# Side-chain swaps in a minibinder against an HDIG domain-containing protein

The starting design was a 63-residue minibinder of four helices, modelled against a surface of helices and loops on an HDIG domain-containing protein from a Candidatus Helarchaeota archaeon. All structures and binding effects described here were computed, and none was measured.

Target sequence: MKKAEALTLLEELGLPEHIIQHSIAVSEKAMEIAKQIQAAGHPIDLETVEIGALLHDIGRIKERGIPHAAAGGRILREHGLPEVIARIAETHSLNAFHPGSIEEKIVCYADKIIKGTQEMSVDDRFDIWMRRYGKSQLLISAKANVLKIEKELSELLTDG

Starting design: LFEIFGKMTLEEFKKFMVWFFKFAKREIKKNGGNLPPETTAILAYLIDEPDMNPELADYDKQQ

Computed backbone of the complex, before any changes:
Amino acid sequence: MKKAEALTLLEELGLPEHIIQHSIAVSEKAMEIAKQIQAAGHPIDLETVEIGALLHDIGRIKERGIPHAAAGGRILREHGLPEVIARIAETHSLNAFHPGSIEEKIVCYADKIIKGTQEMSVDDRFDIWMRRYGKSQLLISAKANVLKIEKELSELLTDG
Amino acid sequence: LFEIFGKMTLEEFKKFMVWFFKFAKREIKKNGGNLPPETTAILAYLIDEPDMNPELADYDKQQ
Repeated sequence: MKKAEALTLLEELGLPEHIIQHSIAVSEKAMEIAKQIQAAGHPIDLETVEIGALLHDIGRIKERGIPHAAAGGRILREHGLPEVIARIAETHSLNAFHPGSIEEKIVCYADKIIKGTQEMSVDDRFDIWMRRYGKSQLLISAKANVLKIEKELSELLTDG
Repeated sequence: LFEIFGKMTLEEFKKFMVWFFKFAKREIKKNGGNLPPETTAILAYLIDEPDMNPELADYDKQQ
């Protein structure tokens, strides 16, 4: 699937424009990171990163009460997308934050450092959440997981 | 598990979110960051709604 086909799918399914713009920002950041890691000598499936990031929030077309990550995985499988792309969507939620592949980790990381379309540090992003919702163990644990991924990605950039 | 949120009107859901985040914040301070599992699951589900829904952005202005 190409970028234009992914964007058309989001528009046809009625994903709101501000979520599409967020997904584009996440995809651009994820591709920046993925290309750097690939240039450092590590295999990266760039199509999976680009398309997985573009489609990661597709589950937000469902009504309230349906968690968007799980719904996204189902929608993508129903539309015949590869399992690797469906997994990116279903593993990015704060409560079920379990990226496994390097492509999943890149997209999840990019998603956590983009608020709307604005990039910020992991610390700043989680400070916004903690100030708004309180310093819960949920957010403390999620931040630790994202920082671990940041360290892993940074090590790959220096390993080449 | 979150079916009730789909049965609410948008205005009912906004009121619930405002109440719930205030409630959760108080419980977090009182219990050192710990919440019951059901409350934690509701919090995790709701955290992304204000950032990704412009009709709910007014919650941010109360901070």

Binder helix 3 supplied much of the interface. Its I47 sat among target L94, W129, Y133 and L139, while its T40, L43 and A44 lined up against target L138. Further along, binder D48 paired with target R60, and binder D51 with target R125 and R132. Helix 1 lay along the target's R64–P67 loop, helix 2 covered target Y133–S136, and helix 4 reached target H18, R132 and Y133.

Each variant was made from, and compared with, the best design so far, called the template.

## A41V/A44V/I47R

Benchmarked against the template, A41V/A44V/I47R ranked far lower for predicted binding. Binder A41 had only grazed target N95, A44 had rested against target N95 and L138, and I47 had occupied a largely hydrophobic pocket. The variant could not be placed reliably. Burying a charge at position 47 was a plausible cost, although the valines may have contributed.

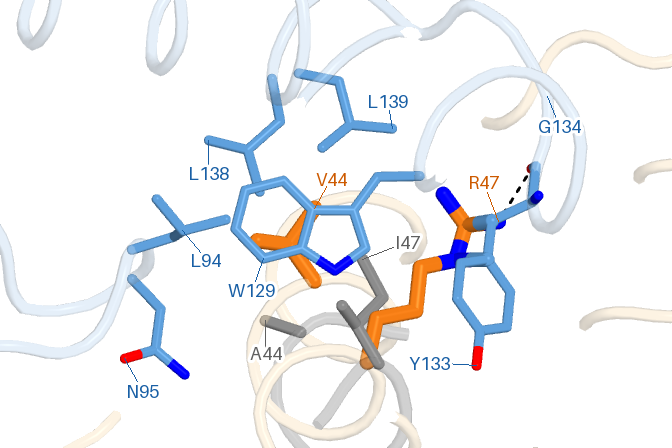
I47R and A44V near target L94, N95, W129, Y133 and L138, with old side chains in gray, new ones in orange and target residues in blue. These views use one predicted model apiece and draw its polar contacts as dashes; the text goes by what most predictions agree on, which may be fewer bonds.

## F2Q/Y45E/I47R

With F2Q/Y45E/I47R, the binder's modelled hold on the target loosened greatly. Binder F2 and Y45 had both lain against target G65 and P67, and Y45 had hydrogen-bonded to the G65 backbone. No dependable pose emerged. Replacing both rings and the isoleucine with polar side chains probably weakened the loop contact and the pocket together.

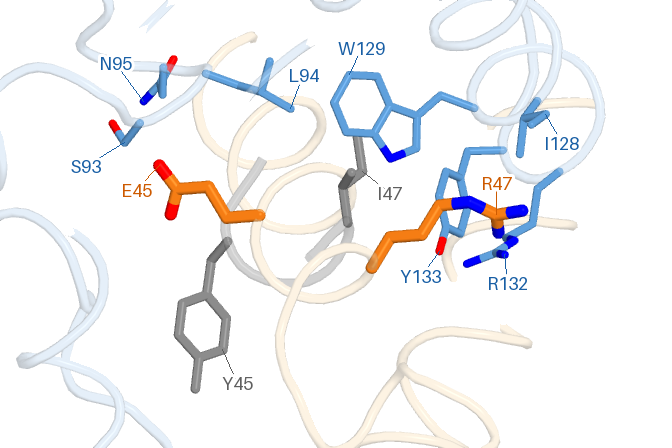
I47R and Y45E, overlaid on the template's pose, with target S93, L94, N95, W129 and Y133.

## L10F/K25L/M52Q

With L10F/K25L/M52Q in place, predicted binding was much weaker than for the template. Binder L10 had scarcely reached target R64, but K25 had hydrogen-bonded to the backbone of target R131, and M52 had nestled against target I19, H22 and R60. Leucine cannot make a side-chain hydrogen bond, and glutamine is more polar than methionine. Either could have mattered, but the new arrangement was too uncertain to tell.

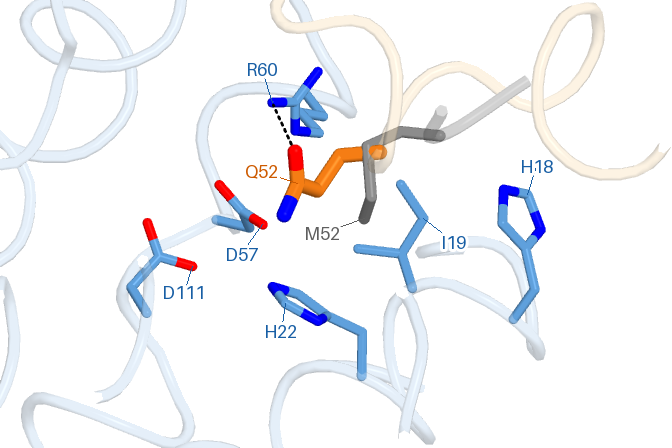
M52Q beside target H18, I19, H22 and R60.

## I47Q/D60Y

As a result of I47Q/D60Y, much of the computed affinity was lost. The swaps put an amide where binder I47 had met nonpolar surfaces and removed the carboxylate that paired binder D60 with target R132. No trustworthy geometry was obtained. Even an uncharged polar group may have suited the pocket poorly, though its effect could not be separated from that of D60Y.

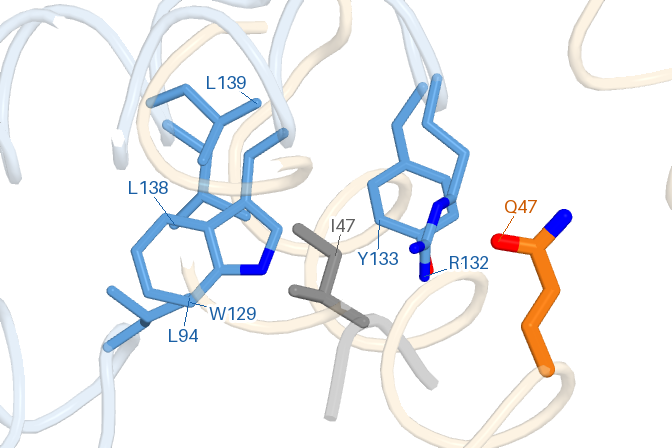
I47Q, overlaid on the template's pose, among target L94, W129, Y133 and L139.

## Y45E/I47V

Upon Y45E/I47V, the complex was predicted to form far less readily. Valine kept binder position 47 hydrophobic but offered one carbon fewer to the pocket, while glutamate replaced the ring that had covered target G65 and P67. The binding mode was unresolved, so an underfilled pocket, a lost loop contact or both remained possible.

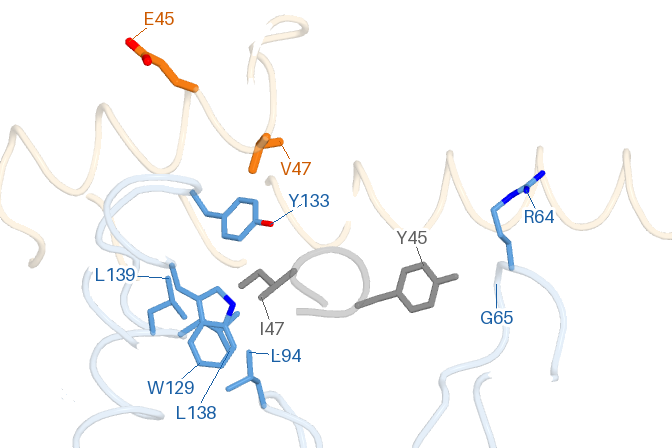
Y45E and I47V, overlaid on the template's pose, with target R64, G65, L94, W129 and Y133.

## F2A/I28L

Set against the template, F2A/I28L ranked lower for predicted binding. Binder F2 had contacted target G65 and P67, and binder I28 had leaned on target G134, K135 and S136. The new contacts could not be established. Alanine was presumably too short to replace the ring, and leucine's different branching may have fitted the other loop less well.

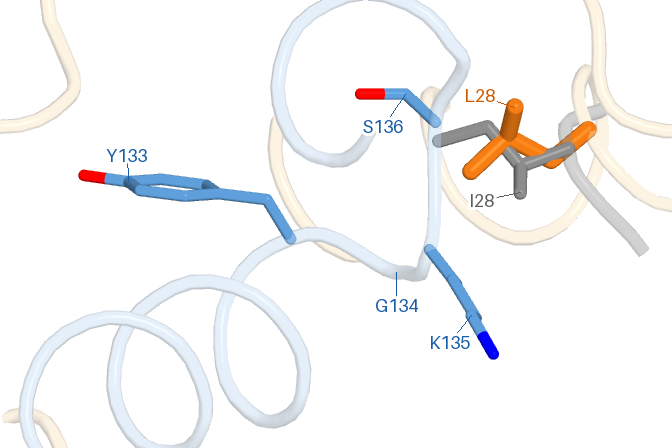
I28L beside target Y133, G134, K135 and S136.

## A44N/I47K

With A44N/I47K, the binder's predicted grip slackened sharply. Binder A44 and I47, about a helical turn apart, had presented a nonpolar face to the region around target L94, L138 and L139. Although no reliable structure resulted, the cost of stripping water from an amide and a charged amine offered a likely explanation.

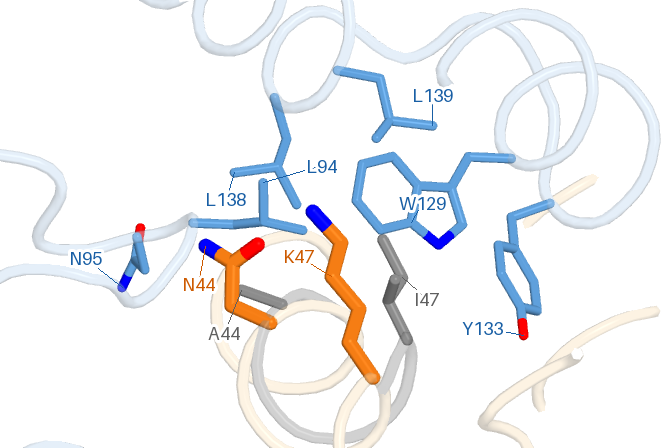
I47K and A44N, overlaid on the template's pose, near target L94, N95, W129, Y133 and L138.

## F21H/L43R

With F21H/L43R in place, modelled binding was weaker than for the template. Binder F21 had rested on target Y133, and binder L43 on target L138. The variant's placement was uncertain. Both swaps introduced polarity at hydrophobic contacts, which may have made these surfaces less favorable to bury.

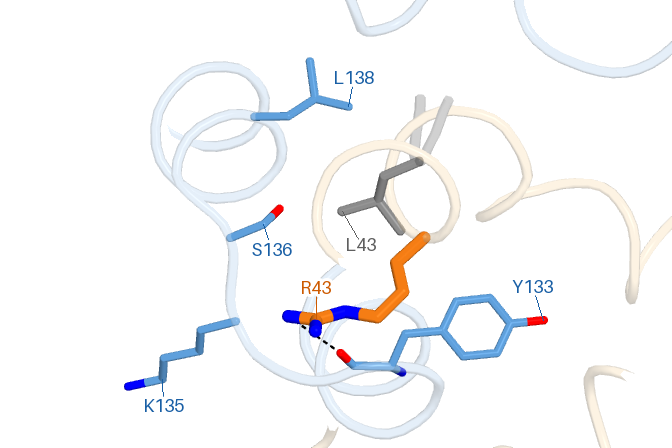
L43R near target Y133, K135, S136 and L138.

## L10F/A44E/I47K

L10F/A44E/I47K resulted in a large loss of predicted affinity. Binder L10 had been marginal to the interface, whereas A44 and I47 had faced the target's hydrophobic patch. No convincing pose was found. Glutamate and lysine at this spacing can pair along a helix, but any such pairing apparently failed to offset the cost of the combined swaps.

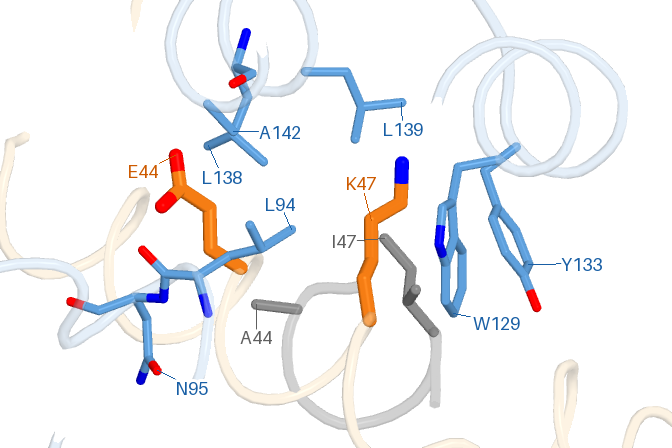
I47K and A44E with target L94, N95, W129, Y133, L138 and L139.

## F2V/L10Q/D51P

Upon F2V/L10Q/D51P, the complex was expected to form much less readily. Binder D51 had made salt bridges to target R125 and R132 and a hydrogen bond to target W129. Proline lacks that carboxylate and can distort a helix. With no dependable model of the complex, reduced loop contact from binder V2 or disturbed folding from Q10 could not be excluded.

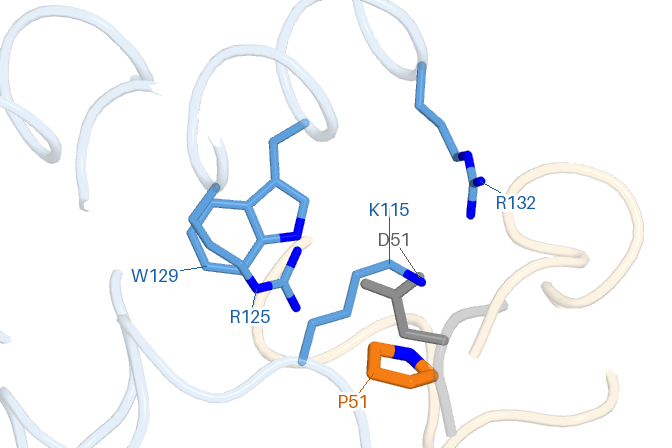
D51P near target K115, R125, W129 and R132.

## L10M/F21Y/D48Y

Benchmarked against the template, L10M/F21Y/D48Y ranked far lower for computed binding. Binder D48 had formed a salt bridge with target R60, and tyrosine removed the charge while adding considerable bulk. This seemed more disruptive than methionine near target R64 or an added hydroxyl near target Y133, but the swaps were not separated and the pose remained doubtful.

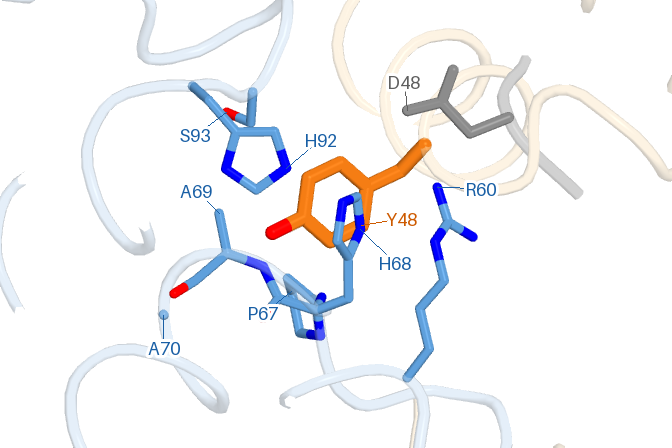
D48Y, overlaid on the template's pose, among target R60, P67, H68, H92 and S93.

## A44Y

With A44Y, the modelled hold on the target loosened. The methyl group of binder A44 had fitted against target N95 and L138. The tyrosine could not be positioned with confidence, but this lone swap tied the loss to position 44 and suggested too little room there for a ring.

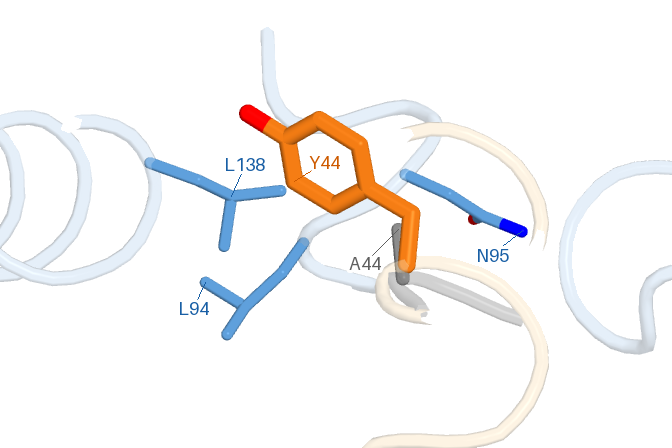
A44Y beside target L94, N95 and L138.

## P54L

With P54L in place, predicted binding was much stronger than for the template. Binder P54 had touched target H18, whereas leucine made no persistent target contact. Elsewhere, binder D48 gained packing against target L94, a hydrogen bond to that residue's backbone, and a backbone hydrogen bond to target R60. Binder D51 lost its salt bridges to target R125 and R132, and binder M52 lost its backbone hydrogen bond to target H18.

The benefit therefore appeared indirect, perhaps arising from a reseating of helix 3. The P54L variant became the template.

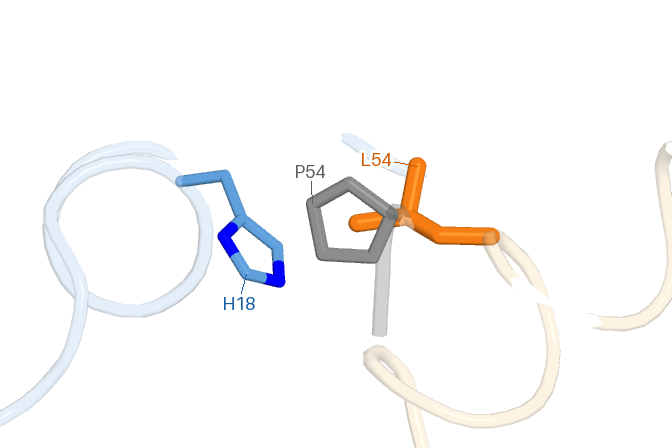
P54L near target H18.

## P50V/L54P

As a result of P50V/L54P, predicted affinity was gained. The restored binder P54 again met target H18, while position 50 went from brushing target R60 to brushing target Y133. Binder D48 gained a hydrogen bond to target S93. Binder D51 gave up a hydrogen bond to target H18 and recovered its salt bridge to target R125 and hydrogen bond to target W129.

This variant became the template. It differed from the starting design only by P50V, so that swap accounted for the advantage over the start, and leucine at 54 was not required. Since valine made so little contact, removing a proline from helix 3 may have helped through backbone geometry.

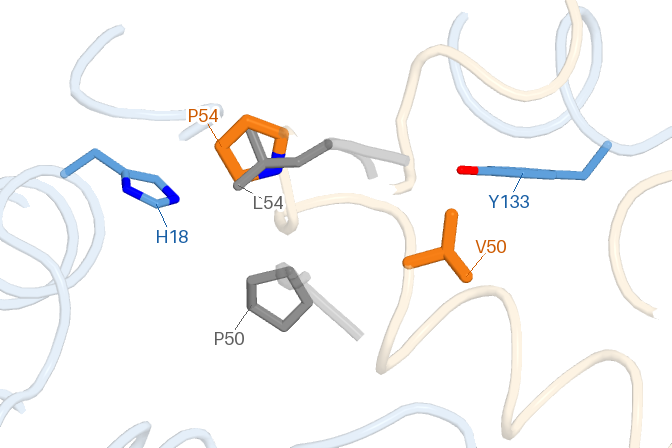
P50V and L54P with target H18 and Y133, the previous binder overlaid on the new pose.

## F21L/K61E

Upon F21L/K61E, the complex was predicted to form about as readily as before. Leucine at binder position 21 kept the contact with target Y133. Binder E61 formed a salt bridge with target R132, where lysine had made no lasting contact. Either both swaps were near neutral or their effects cancelled, and the template was retained.

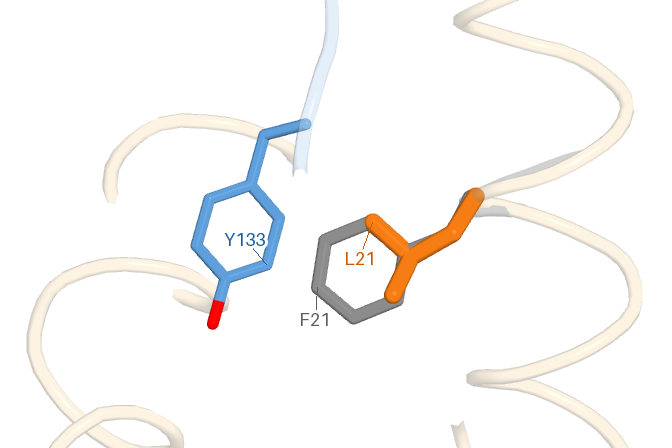
F21L against target Y133.

## E49Y

Compared with the template, E49Y ranked about equally for predicted binding. In the template, binder E49 had lain against target P67 and H68, hydrogen-bonding to the latter's side chain and backbone. Tyrosine rested on target R64 instead. Hydrogen bonds from binder D48 to target S93 and from binder D51 to target Y133 also disappeared. The new packing may have balanced these losses; the swap was not carried forward.

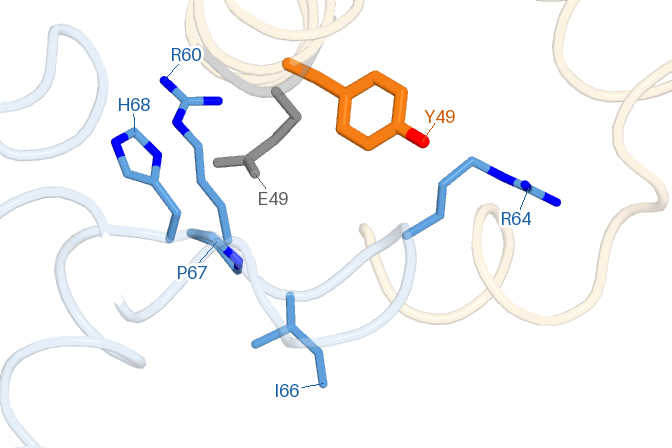
E49Y near target R64, P67 and H68.

## D48E/D60L/K61E

With D48E/D60L/K61E, the binder's predicted hold tightened. Binder E48 stayed against target H68, S93 and L94 and kept the hydrogen bonds to target R60 and the L94 backbone, though not those to S93 and the N95 backbone. Binder D60, by then only skimming target R132, gave way to a leucine that contacted target Y133, while binder E61 paired with R132. Elsewhere, binder F5 gained packing against target R64 and G65, and hydrogen bonds were lost from binder K25 to target R132 and from binder E49 to target H68.

Helix 4 may have benefited from combining a nonpolar contact with a neighboring charge pair. No single swap could be credited, and the same salt bridge had brought no net gain alongside F21L. All three swaps entered the template.

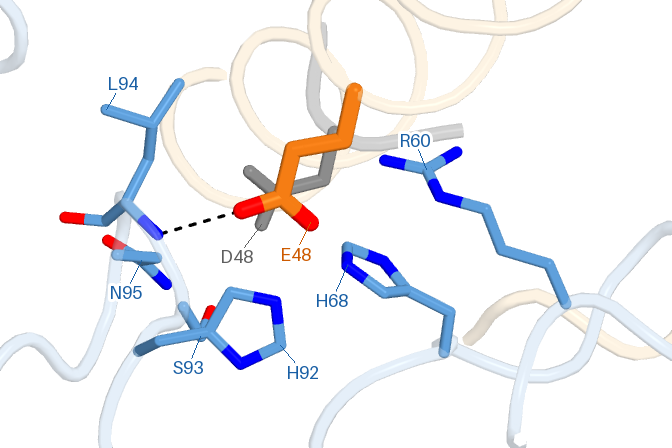
D48E among target R60, H68, S93, L94 and N95.

## L10I/Y45R

With L10I/Y45R in place, computed binding was weaker than for the template. Binder position 10 remained at the fringe of target R64. Binder Y45 had covered target G65 and hydrogen-bonded to its backbone, whereas arginine bonded to the backbone of target R64 and lay against R64 and P67. Binder F2 and F5 lost contact with target G65, and binder G6 lost its main-chain hydrogen bond to target R64. This suggested that the arginine had unsettled helix 1 on the loop, and the template was kept.

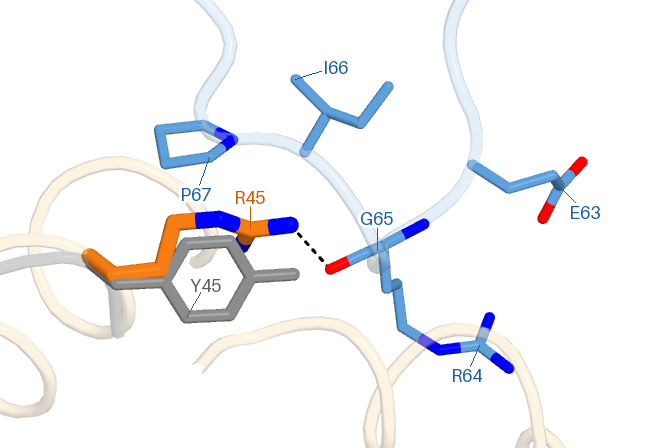
Y45R beside target R64, G65, I66 and P67.

## F2L/L10I

As a result of F2L/L10I, predicted affinity was neither appreciably gained nor lost. Binder L2 contacted target G65 and P67 as phenylalanine had, and binder I10 still hardly reached target R64. A sizeable aliphatic group thus seemed adequate at position 2. The tolerance of L10I here also pointed to Y45R as the likelier cause of the preceding loss. The template was unchanged.

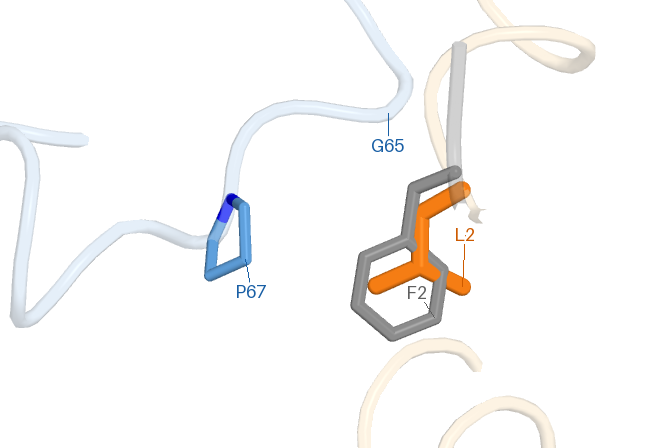
F2L against target G65 and P67.

## The final design and what the predictions favored

The best design carried D48E/P50V/D60L/K61E. It ranked far above the start for predicted binding, and its interface was modelled with confidence.

Final design: LFEIFGKMTLEEFKKFMVWFFKFAKREIKKNGGNLPPETTAILAYLIEEVDMNPELADYLEQQ

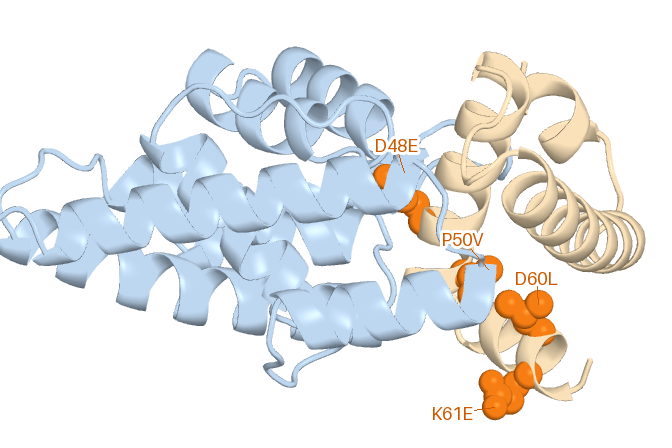
The final complex, with the target in pale blue, the binder in pale orange and the side chains that differ from the start as orange spheres.

The predictions favored a nonpolar face on binder helix 3, with isoleucine at 47 in the pocket of target L94, W129, Y133 and L139, a small residue at 44, and leucine at 43 against target L138. The best design followed these with acidic residues at 48, near target S93 and L94, and at 51, paired with target R125, then methionine at 52 against target I19 and H22. Valine was preferred to proline at binder position 50 despite making little contact.

Around this core, the predictions favored binder Y45 and a large hydrophobic residue at position 2 for the target's R64–P67 loop, and phenylalanine or leucine at binder position 21 for target Y133. Binder L60 and E61, facing target Y133 and R132, were favored as a set with E48. The changes to avoid were a bulky ring at binder position 44 and, on the less direct evidence of combined swaps, polar or charged residues at 43, 44 or 47, charge at 45, tyrosine at 48 and proline at 51.